# Nanobody mutations at the interface with a BON domain-containing protein

The target was a BON domain-containing protein from an Armatimonadota bacterium.

Target sequence: MGSWEDACLEAAVRQSLERDPNMAGSHIQIEVEAGRVCLRGFVRSTRQRERAFSVARNFGGTEGVEGDLLLTP

Starting nanobody, numbered sequentially along the chain: QVQLQESGGGLVQAGGSLRLSCAASGTTFSAIIEGWYRQAPGKEREFVAAILGEDVTIYADSVKGRFTISRDNAKNTVYLQMNSLKPEDTAVYYCAVSQRGRGSGSFKTYWGQGTQVTVSS

Structure prediction before any mutation:
Amino acid sequence: MGSWEDACLEAAVRQSLERDPNMAGSHIQIEVEAGRVCLRGFVRSTRQRERAFSVARNFGGTEGVEGDLLLTP
Amino acid sequence: QVQLQESGGGLVQAGGSLRLSCAASGTTFSAIIEGWYRQAPGKEREFVAAILGEDVTIYADSVKGRFTISRDNAKNTVYLQMNSLKPEDTAVYYCAVSQRGRGSGSFKTYWGQGTQVTVSS
């Protein structure tokens, strides 16, 4: 029942990151469970890391975003 | 405290178009997801389309390119424009609004009563 909401959030985050030209070269896995957005993977800069979590926070809320993005310049 | 009223359903020939409306009353400004589901006889309720935030739209693969979801904030109404309708689109269409619930990341989802769409060949 809650899984459709999670699927919508995941799709929204994925679409927002994929359409962002500043995120080129990043490889980010997105998982959503009970409204909590988890990002894992690789980014090319700290700016990309900050941007990815900012996008995720737009949908996951104040404490609903977690994960780790490794820096691979 | 959110009430949803669907309208716009009906009988239409294949290839035709319909526009569904979902008028919301009550407190909806905290909605995270606004969207449409449908359920055909003998099948599970399935996702059709959703709008999140200002302009993020998500569609099921089966309706991409044919259906468009939009929102009129002044009227507090969500629309589903359905073009190129097929008999397979026959279903009861429900609008839904989800807010973040209390507790650890839960949702509170409100559903409309449904509106019948029938597409004949």
């Amino acid at each position: 029942m809650g899984s459709w909401e999670d699927a919508c959030l995941e799709a929204a985050v994925r679409q927002s990151l994929e359409r962002d030209p500043n995120m080129a070269g990043s490889h980010i896995q997105i998982e959503v469970e009970a409204g909590r957005v988890c990002l894992r993977g690789f980014v090319r800069s700290t700016r990309q890391r900050e941007r990815a979590f900012s996008v995720a926070r737009n949908f996951g809320g104040t404490e609903g975003v977690e994960g780790d993005l490794l820096l691979t310049p | 405290q959110v009430q949803l009223q669907e309208s716009g359903g009906g009988l239409v020939q294949a290839g035709g178009s319909l526009r569904l409306s979902c008028a919301a009353s009550g407190t909806t400004f905290s909605a995270i997801i606004e969207g449409w589901y449908r359920q055909a006889p003998g099948k599970e309720r399935e996702f059709v389309a959703a709008i999140l935030g200002e302009d993020v739209t998500i569609y099921a693969d089966s309706v991409k390119g044919r259906f468009t979801i939009s929102r009129d904030n002044a009227k507090n109404t969500v629309y589903l424009q359905m073009n190129s309708l097929k008999p397979e689109d026959t279903a009861v269409y429900y609008c839904a609004v989800s807010q973040r619930g209390r507790g650890s990341g839960s949702f509170k989802t409100y559903w409309g009563q449904g509106t019948q769409v029938t597409v004949s060949s």

All structures and outcomes described here were predicted by a model, and none was measured experimentally.

## CDR3 and the start of the target's first helix

The first mutant, R100Y/F107T, altered the binder's CDR3, where R100 hydrogen-bonded to the backbone of target G35 and F59, and F107 lay against target E5, L9 and G35. It was a far poorer predicted binder than the starting design, which remained the reference (the best design so far). The model could not place it reliably. Losing a long hydrogen-bond donor, a broad aromatic surface or both may have unmoored the loop.

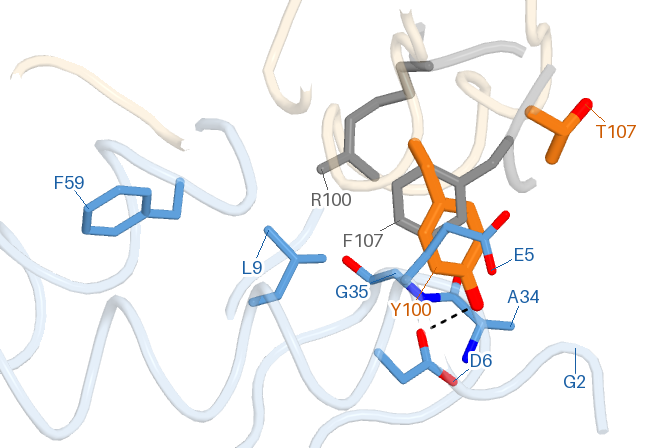
R100Y/F107T near target E5, L9, G35 and F59, with old side chains in gray, new ones in orange and target residues in blue. Each close-up shows one of several predicted models, with close polar atoms joined by dashes; the text follows the consensus of the predictions, so the two can differ.

S98G/T109S changed a CDR3 serine that grazed target W4 and E5 and a threonine hydrogen-bonded to E5. The pair was predicted to improve binding and entered the reference. S109 hydrogen-bonded to both W4 and E5 and rested against W4, while G98 remained marginal. Binder I33 gained target L9, and binder I58 gained C8 and A12, although V56 lost A12. The smaller residues may have let the nanobody settle closer to the helix.

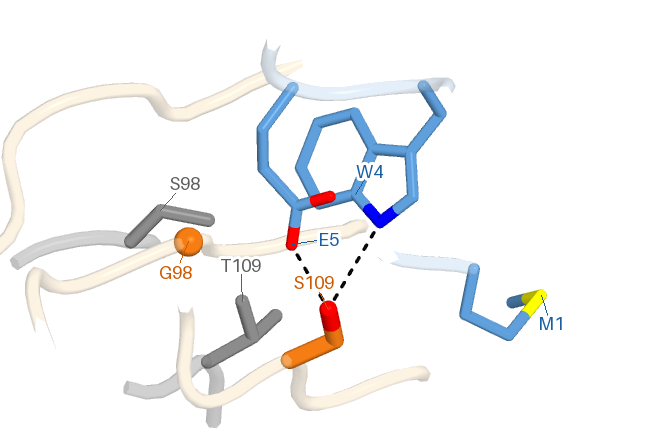
T109S and S98G beside target W4 and E5.

## CDR2 and the helical face around C8 and A12

In I58N/S109K, the binder's CDR2 isoleucine covering target C8, A11 and A12 was replaced along with the serine bonded to W4 and E5. Predicted binding fell sharply, and no dependable complex emerged. Asparagine is probably too polar for that nonpolar patch, and lysine may be too long for the serine's place, despite the nearby glutamate.

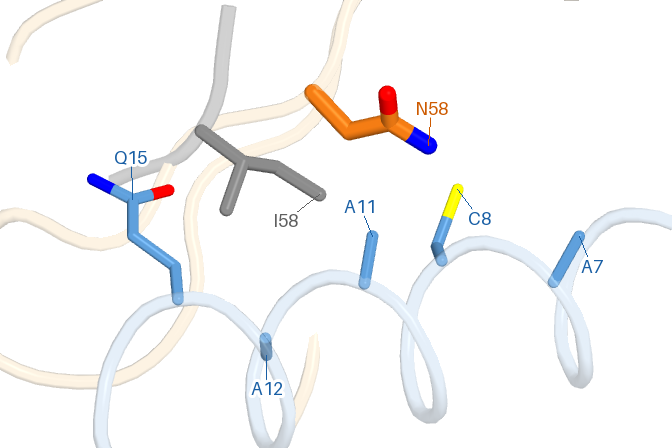
I58N facing target C8, A11 and A12.

I58L/S106P revisited that isoleucine and changed a CDR3 serine that only brushed target A34. This better predicted binder became the reference. L58 retained C8, A11 and A12, and P106 lay against A34, while S109 kept its hydrogen bonds but lost its packing with W4. Proline may have helped by adding nonpolar contact and stiffening the loop, though its effect was not isolated.

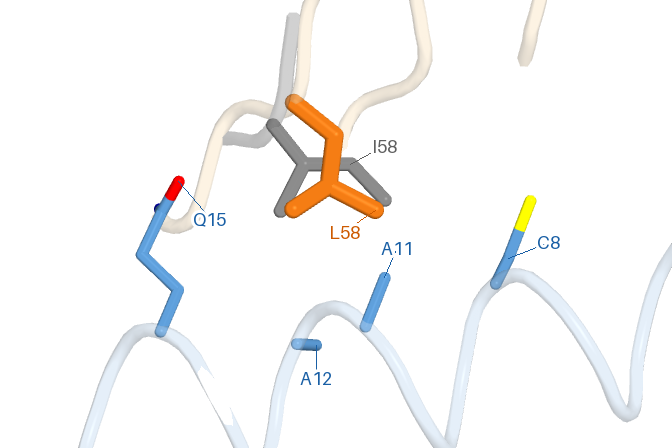
I58L beside target C8, A11, A12 and Q15.

Binder L52 sat among target C8, L9, A12 and F59, and CDR3's G105 lightly touched A34 and G35. Mutating both, as L52F/G105T, was predicted to impair binding, so neither was retained. F52 kept the leucine's partners, binder F47 met C8, and R100 added contacts with G35 and G60, but I33 lost L9. These changes did not clearly explain the decline; threonine may have restricted a loop that needed glycine's flexibility.

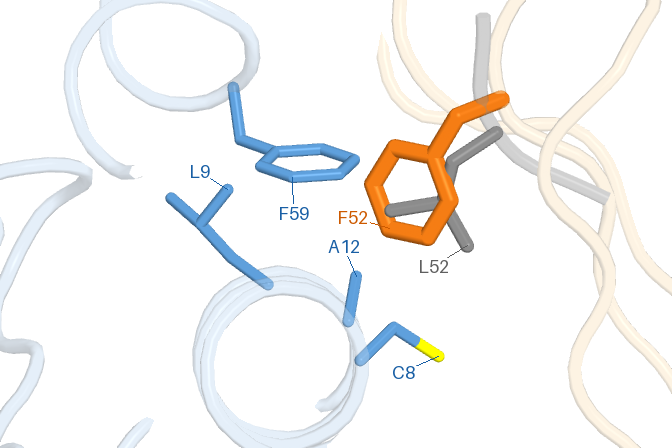
L52F among target C8, L9, A12 and F59.

V56M/F107L replaced the CDR2 valine resting on target F59 and the CDR3 ring spanning E5, L9 and G35. The modelled binding was much weaker. M56 left F59 for A12, Q15 and S16, and L107 reached only E5. A new hydrogen bond from binder S104 to target R36 apparently could not offset the lost packing.

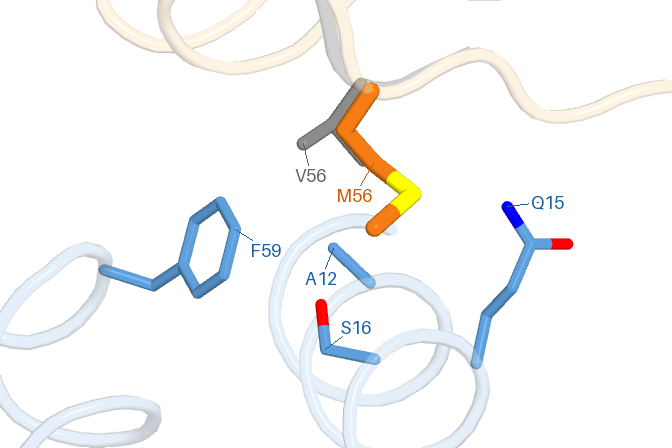
V56M near target A12, Q15, S16 and F59.

I33V/L52T shortened CDR1's I33, which touched target W4, E5, C8 and L9, together with L52, which shared C8 and L9. This was predicted to impair binding severely, and the nanobody's position became uncertain. Trimming both side chains probably left the central hydrophobic surface underfilled.

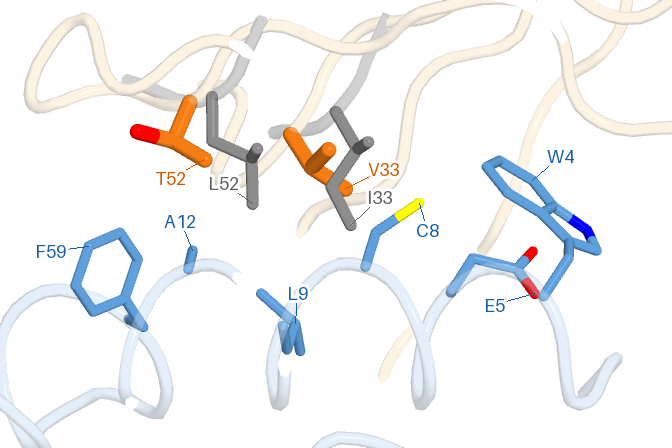
I33V/L52T opposite target W4, C8, L9, A12 and F59.

## The flanks of the helical face

T57V/F107G combined a CDR2 position whose backbone hydrogen-bonded to target Q15 with the ring over E5, L9 and G35. The result was a much poorer predicted binder. V57 preserved the backbone bond, whereas G107 merely skimmed target M1. Binder F47 and V56 gained C8 and A12, respectively, and I33 lost L9. Removal of the ring was the likelier cause.

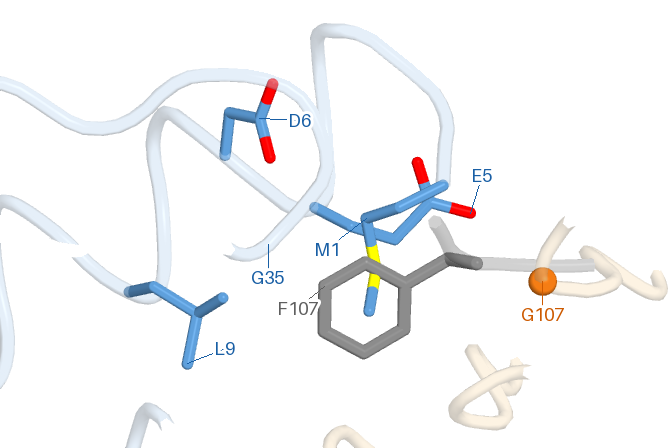
F107G near target M1, E5, L9 and G35.

Next, V56T/R100V exchanged the valine on target F59 and the arginine bonded to the G35 and F59 backbones. Here too a large loss of binding was predicted. T56 still met F59, but V100 had no lasting contact with the target; I33 also lost L9, while S109 regained packing with W4. Valine presumably lacked the reach and donor groups that those target loops required.

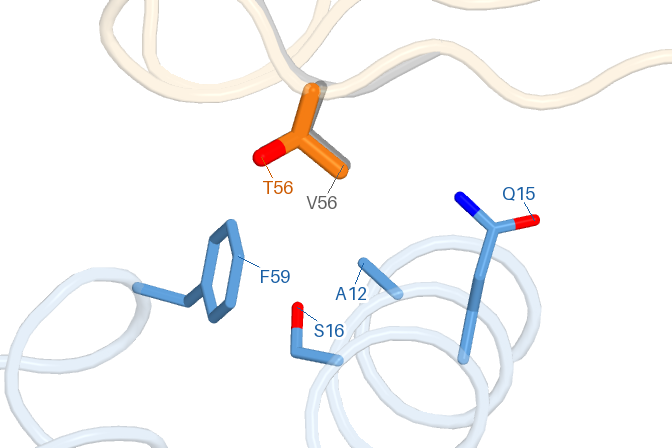
V56T beside target A12, Q15 and F59.

L58M/S109N changed the leucine over target C8, A11 and A12 and the serine bonded to W4 and E5. Although chemically modest, the mutations were predicted to impair binding greatly, leaving no trustworthy binding geometry. Either site may demand a precise shape, with methionine too flexible or asparagine too large.

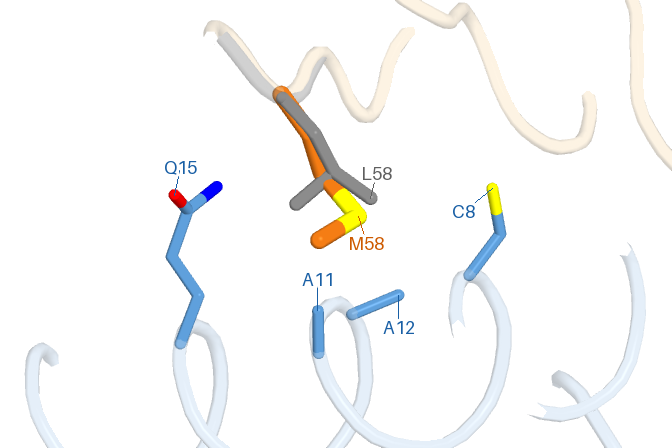
L58M, overlaid on the reference pose, beside target C8, A11 and A12.

## Positions around W4, C8 and the target's loops

V97W/G103L enlarged CDR3 residues that had only glancing contact, V97 with target W4 and E5 and G103 with G60 and G61. The mutant was a poorer predicted binder. W97 remained peripheral and L103 made no persistent contact, so the extra bulk bought no packing and may have disturbed the loop.

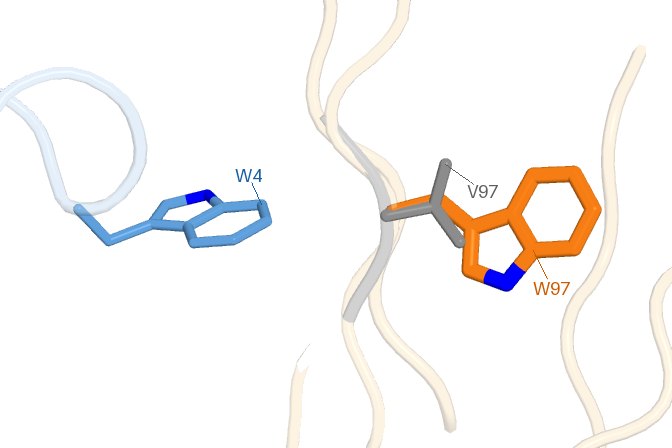
V97W near target W4.

L52F/G98A again changed the leucine among target C8, L9, A12 and F59, now with the glycine bordering W4 and E5. The combination was predicted to impair binding. F52 held the same partners, A98 met W4, S109 packed against W4 and E5, and V56 recovered A12, while I33 lost L9. The contacts offered no clear explanation, and added packing evidently did not guarantee a better prediction.

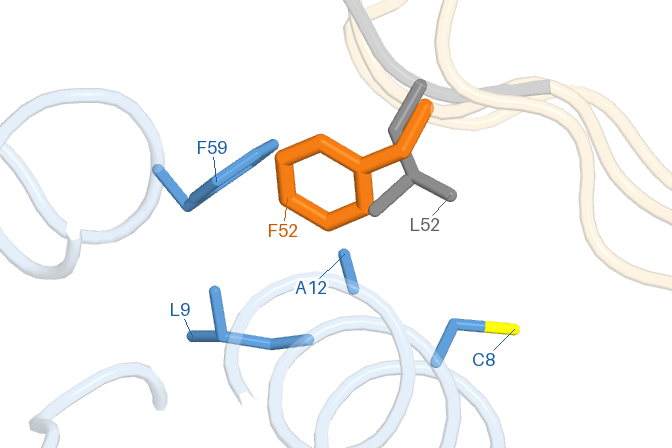
L52F against target C8, L9, A12 and F59.

A50W/G105N replaced a CDR2 alanine just within reach of target C8 and the glycine skirting A34 and G35. Predicted binding deteriorated greatly, with no reliable placement of the nanobody. Tryptophan probably overcrowded the space facing C8, although the loss of glycine may also have mattered.

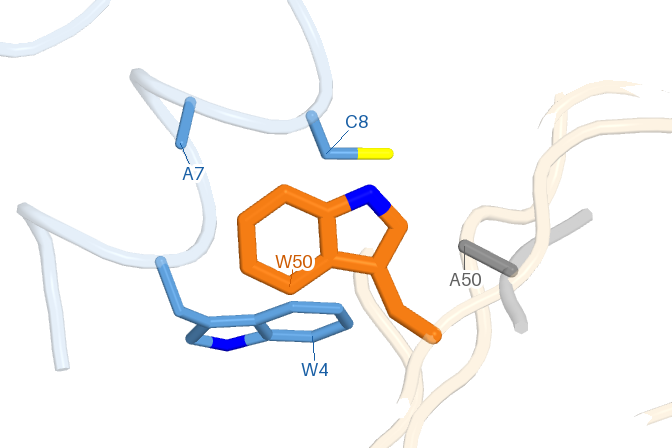
A50W facing target W4, A7 and C8.

## CDR2 and the surface around F59

L52F/E54N paired the mutation among target C8, L9, A12 and F59 with one at a CDR2 glutamate that had no consistent partner. It was predicted to improve binding, and both mutations joined the reference. N54 hydrogen-bonded to the backbone of target N58 and lay against N58 and F59. F52 kept its partners and F47 met C8, while I33 lost L9 and R100 lost its bond to F59. Since L52F had appeared in two poorer mutants, E54N was the likelier source of the gain, its amide supplying a donor that glutamate lacks.

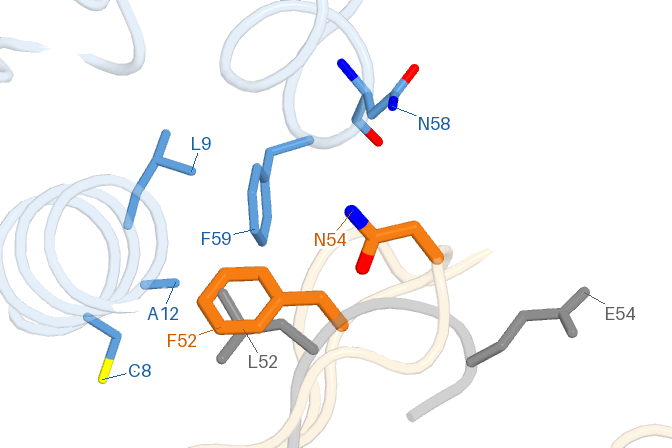
L52F/E54N beside target C8, A12, N58 and F59.

F52R/S104N replaced the ring now set among target C8, L9, A12 and F59, and a CDR3 serine at the fringe of R36 and E63. This yielded a far poorer predicted binder whose docking was uncertain. Burying a charge in that hydrophobic patch was the most plausible cause.

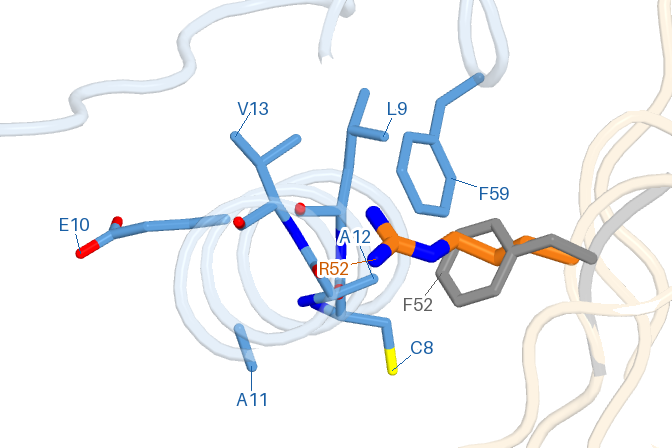
F52R, overlaid on the reference pose, near target C8, L9, A12 and F59.

V56M/G98M introduced methionines in place of the valine on target F59 and the glycine beside W4 and E5. A severe loss of binding was predicted, and the model settled on no credible arrangement. Both mutants containing V56M had now fared badly, suggesting that this site favored a short side chain, though crowding at position 98 could have contributed.

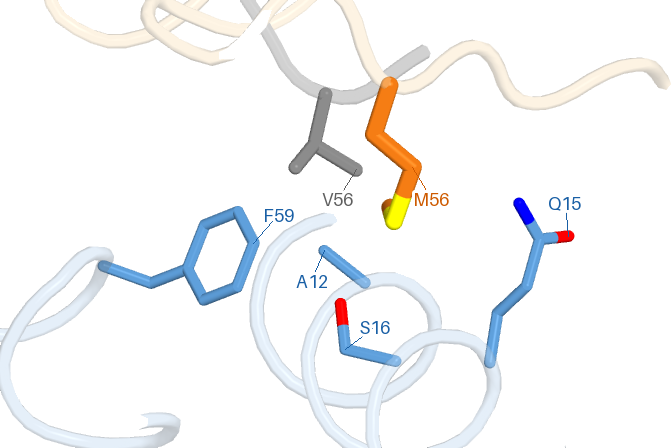
V56M alongside target A12, Q15, S16 and F59.

## CDR3 and the acidic residues E5, D6 and E63

In the reference, binder L58 touched target C8, A11, A12 and Q15, and F107 touched E5 and G35. L58I/F107Y was a better predicted binder and was carried forward. The restored I58 kept all but Q15. Y107 lay against S3, E5 and D6 and hydrogen-bonded to D6 and the G35 backbone, while R100 gained contact with G61. The hydroxyl probably let the ring engage polar groups that phenylalanine could not satisfy.

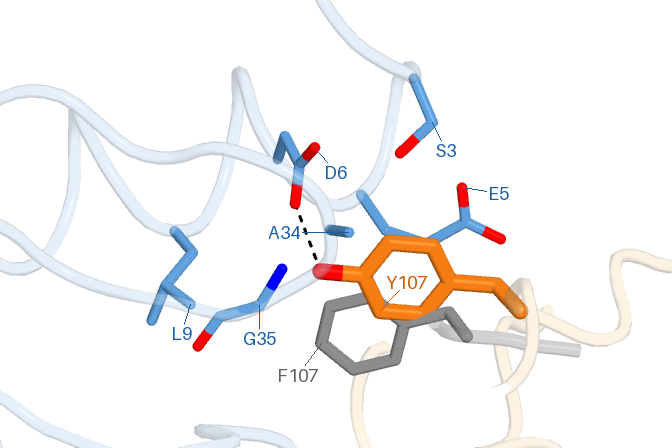
F107Y among target S3, E5, D6 and G35.

T57I/Y107F removed that hydroxyl from beside target D6 and G35 and changed the threonine whose backbone bonded to Q15. The pair was predicted to impair binding. I57 kept the backbone bond, but F107 returned to E5, L9 and G35 without hydrogen bonds, and binder R100 traded a salt bridge with target E63 for a bond to the G35 backbone. This supported a role for the hydroxyl, without excluding a cost from T57I.

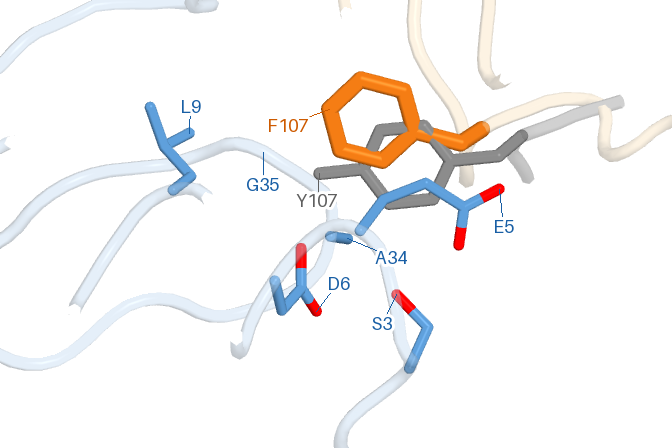
Y107F near target E5, D6, L9 and G35.

G98P/R100K altered the glycine bordering target W4 and E5 and the arginine that lay on G61 and paired with E63. The mutant was a much poorer predicted binder. P98 pressed against W4 and E5, but K100 held no stable contact, and Y107 lost S3, D6 packing and its G35 bond. Proline may have reshaped the loop, or lysine's charge alone could not replace arginine's broad guanidinium group.

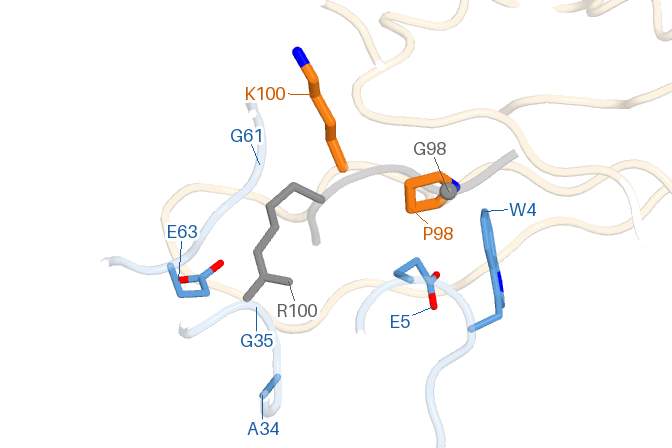
R100K and G98P near target W4, E5, G61 and E63.

## The preferred interface

The best design overall came from L58I/F107Y and differed from the start by L52F, E54N, S98G, S106P, F107Y and T109S. It was a far better predicted binder than the starting nanobody, with a confidently modelled interface.

Best design: QVQLQESGGGLVQAGGSLRLSCAASGTTFSAIIEGWYRQAPGKEREFVAAIFGNDVTIYADSVKGRFTISRDNAKNTVYLQMNSLKPEDTAVYYCAVGQRGRGSGPYKSYWGQGTQVTVSS

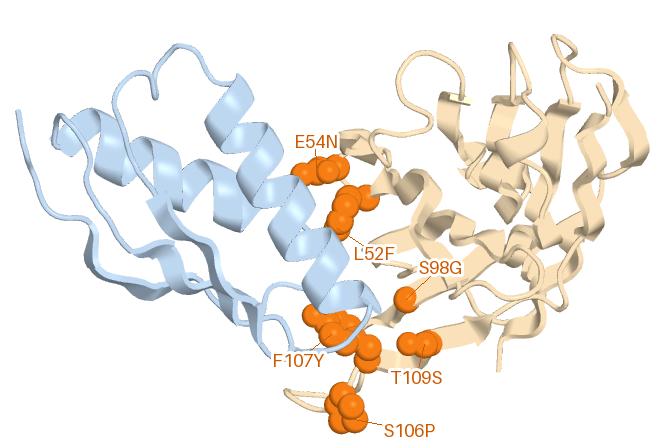
The whole complex, with the target in pale blue, the binder in pale orange and side chains that differ from the start as orange spheres.

The predictions favored close hydrophobic coverage of target W4, C8, L9, A11, A12 and F59. On the binder, this meant I33, leucine or phenylalanine at 52, valine at 56 and isoleucine or leucine at 58, supported by Y37, F47, A96 and W111. Around that core, they favored specific polar partners: N54 for the target's N58 backbone, the backbone of binder position 57 for Q15, R100 for the loop around G61 and E63, Y107 for D6 and G35, and a small hydroxyl side chain, preferably serine, at 109 for W4 and E5. Glycine at 98 and proline at 106 accompanied predicted gains.

The predictions disfavored polar or charged residues at binder positions 52 and 58, methionine at 56 or 58, replacement of R100, loss of the ring at 107 and added bulk at 50, 97, 98, 103, 105 or 109. Because every mutant carried two mutations, these preferences remain inferences about the individual positions.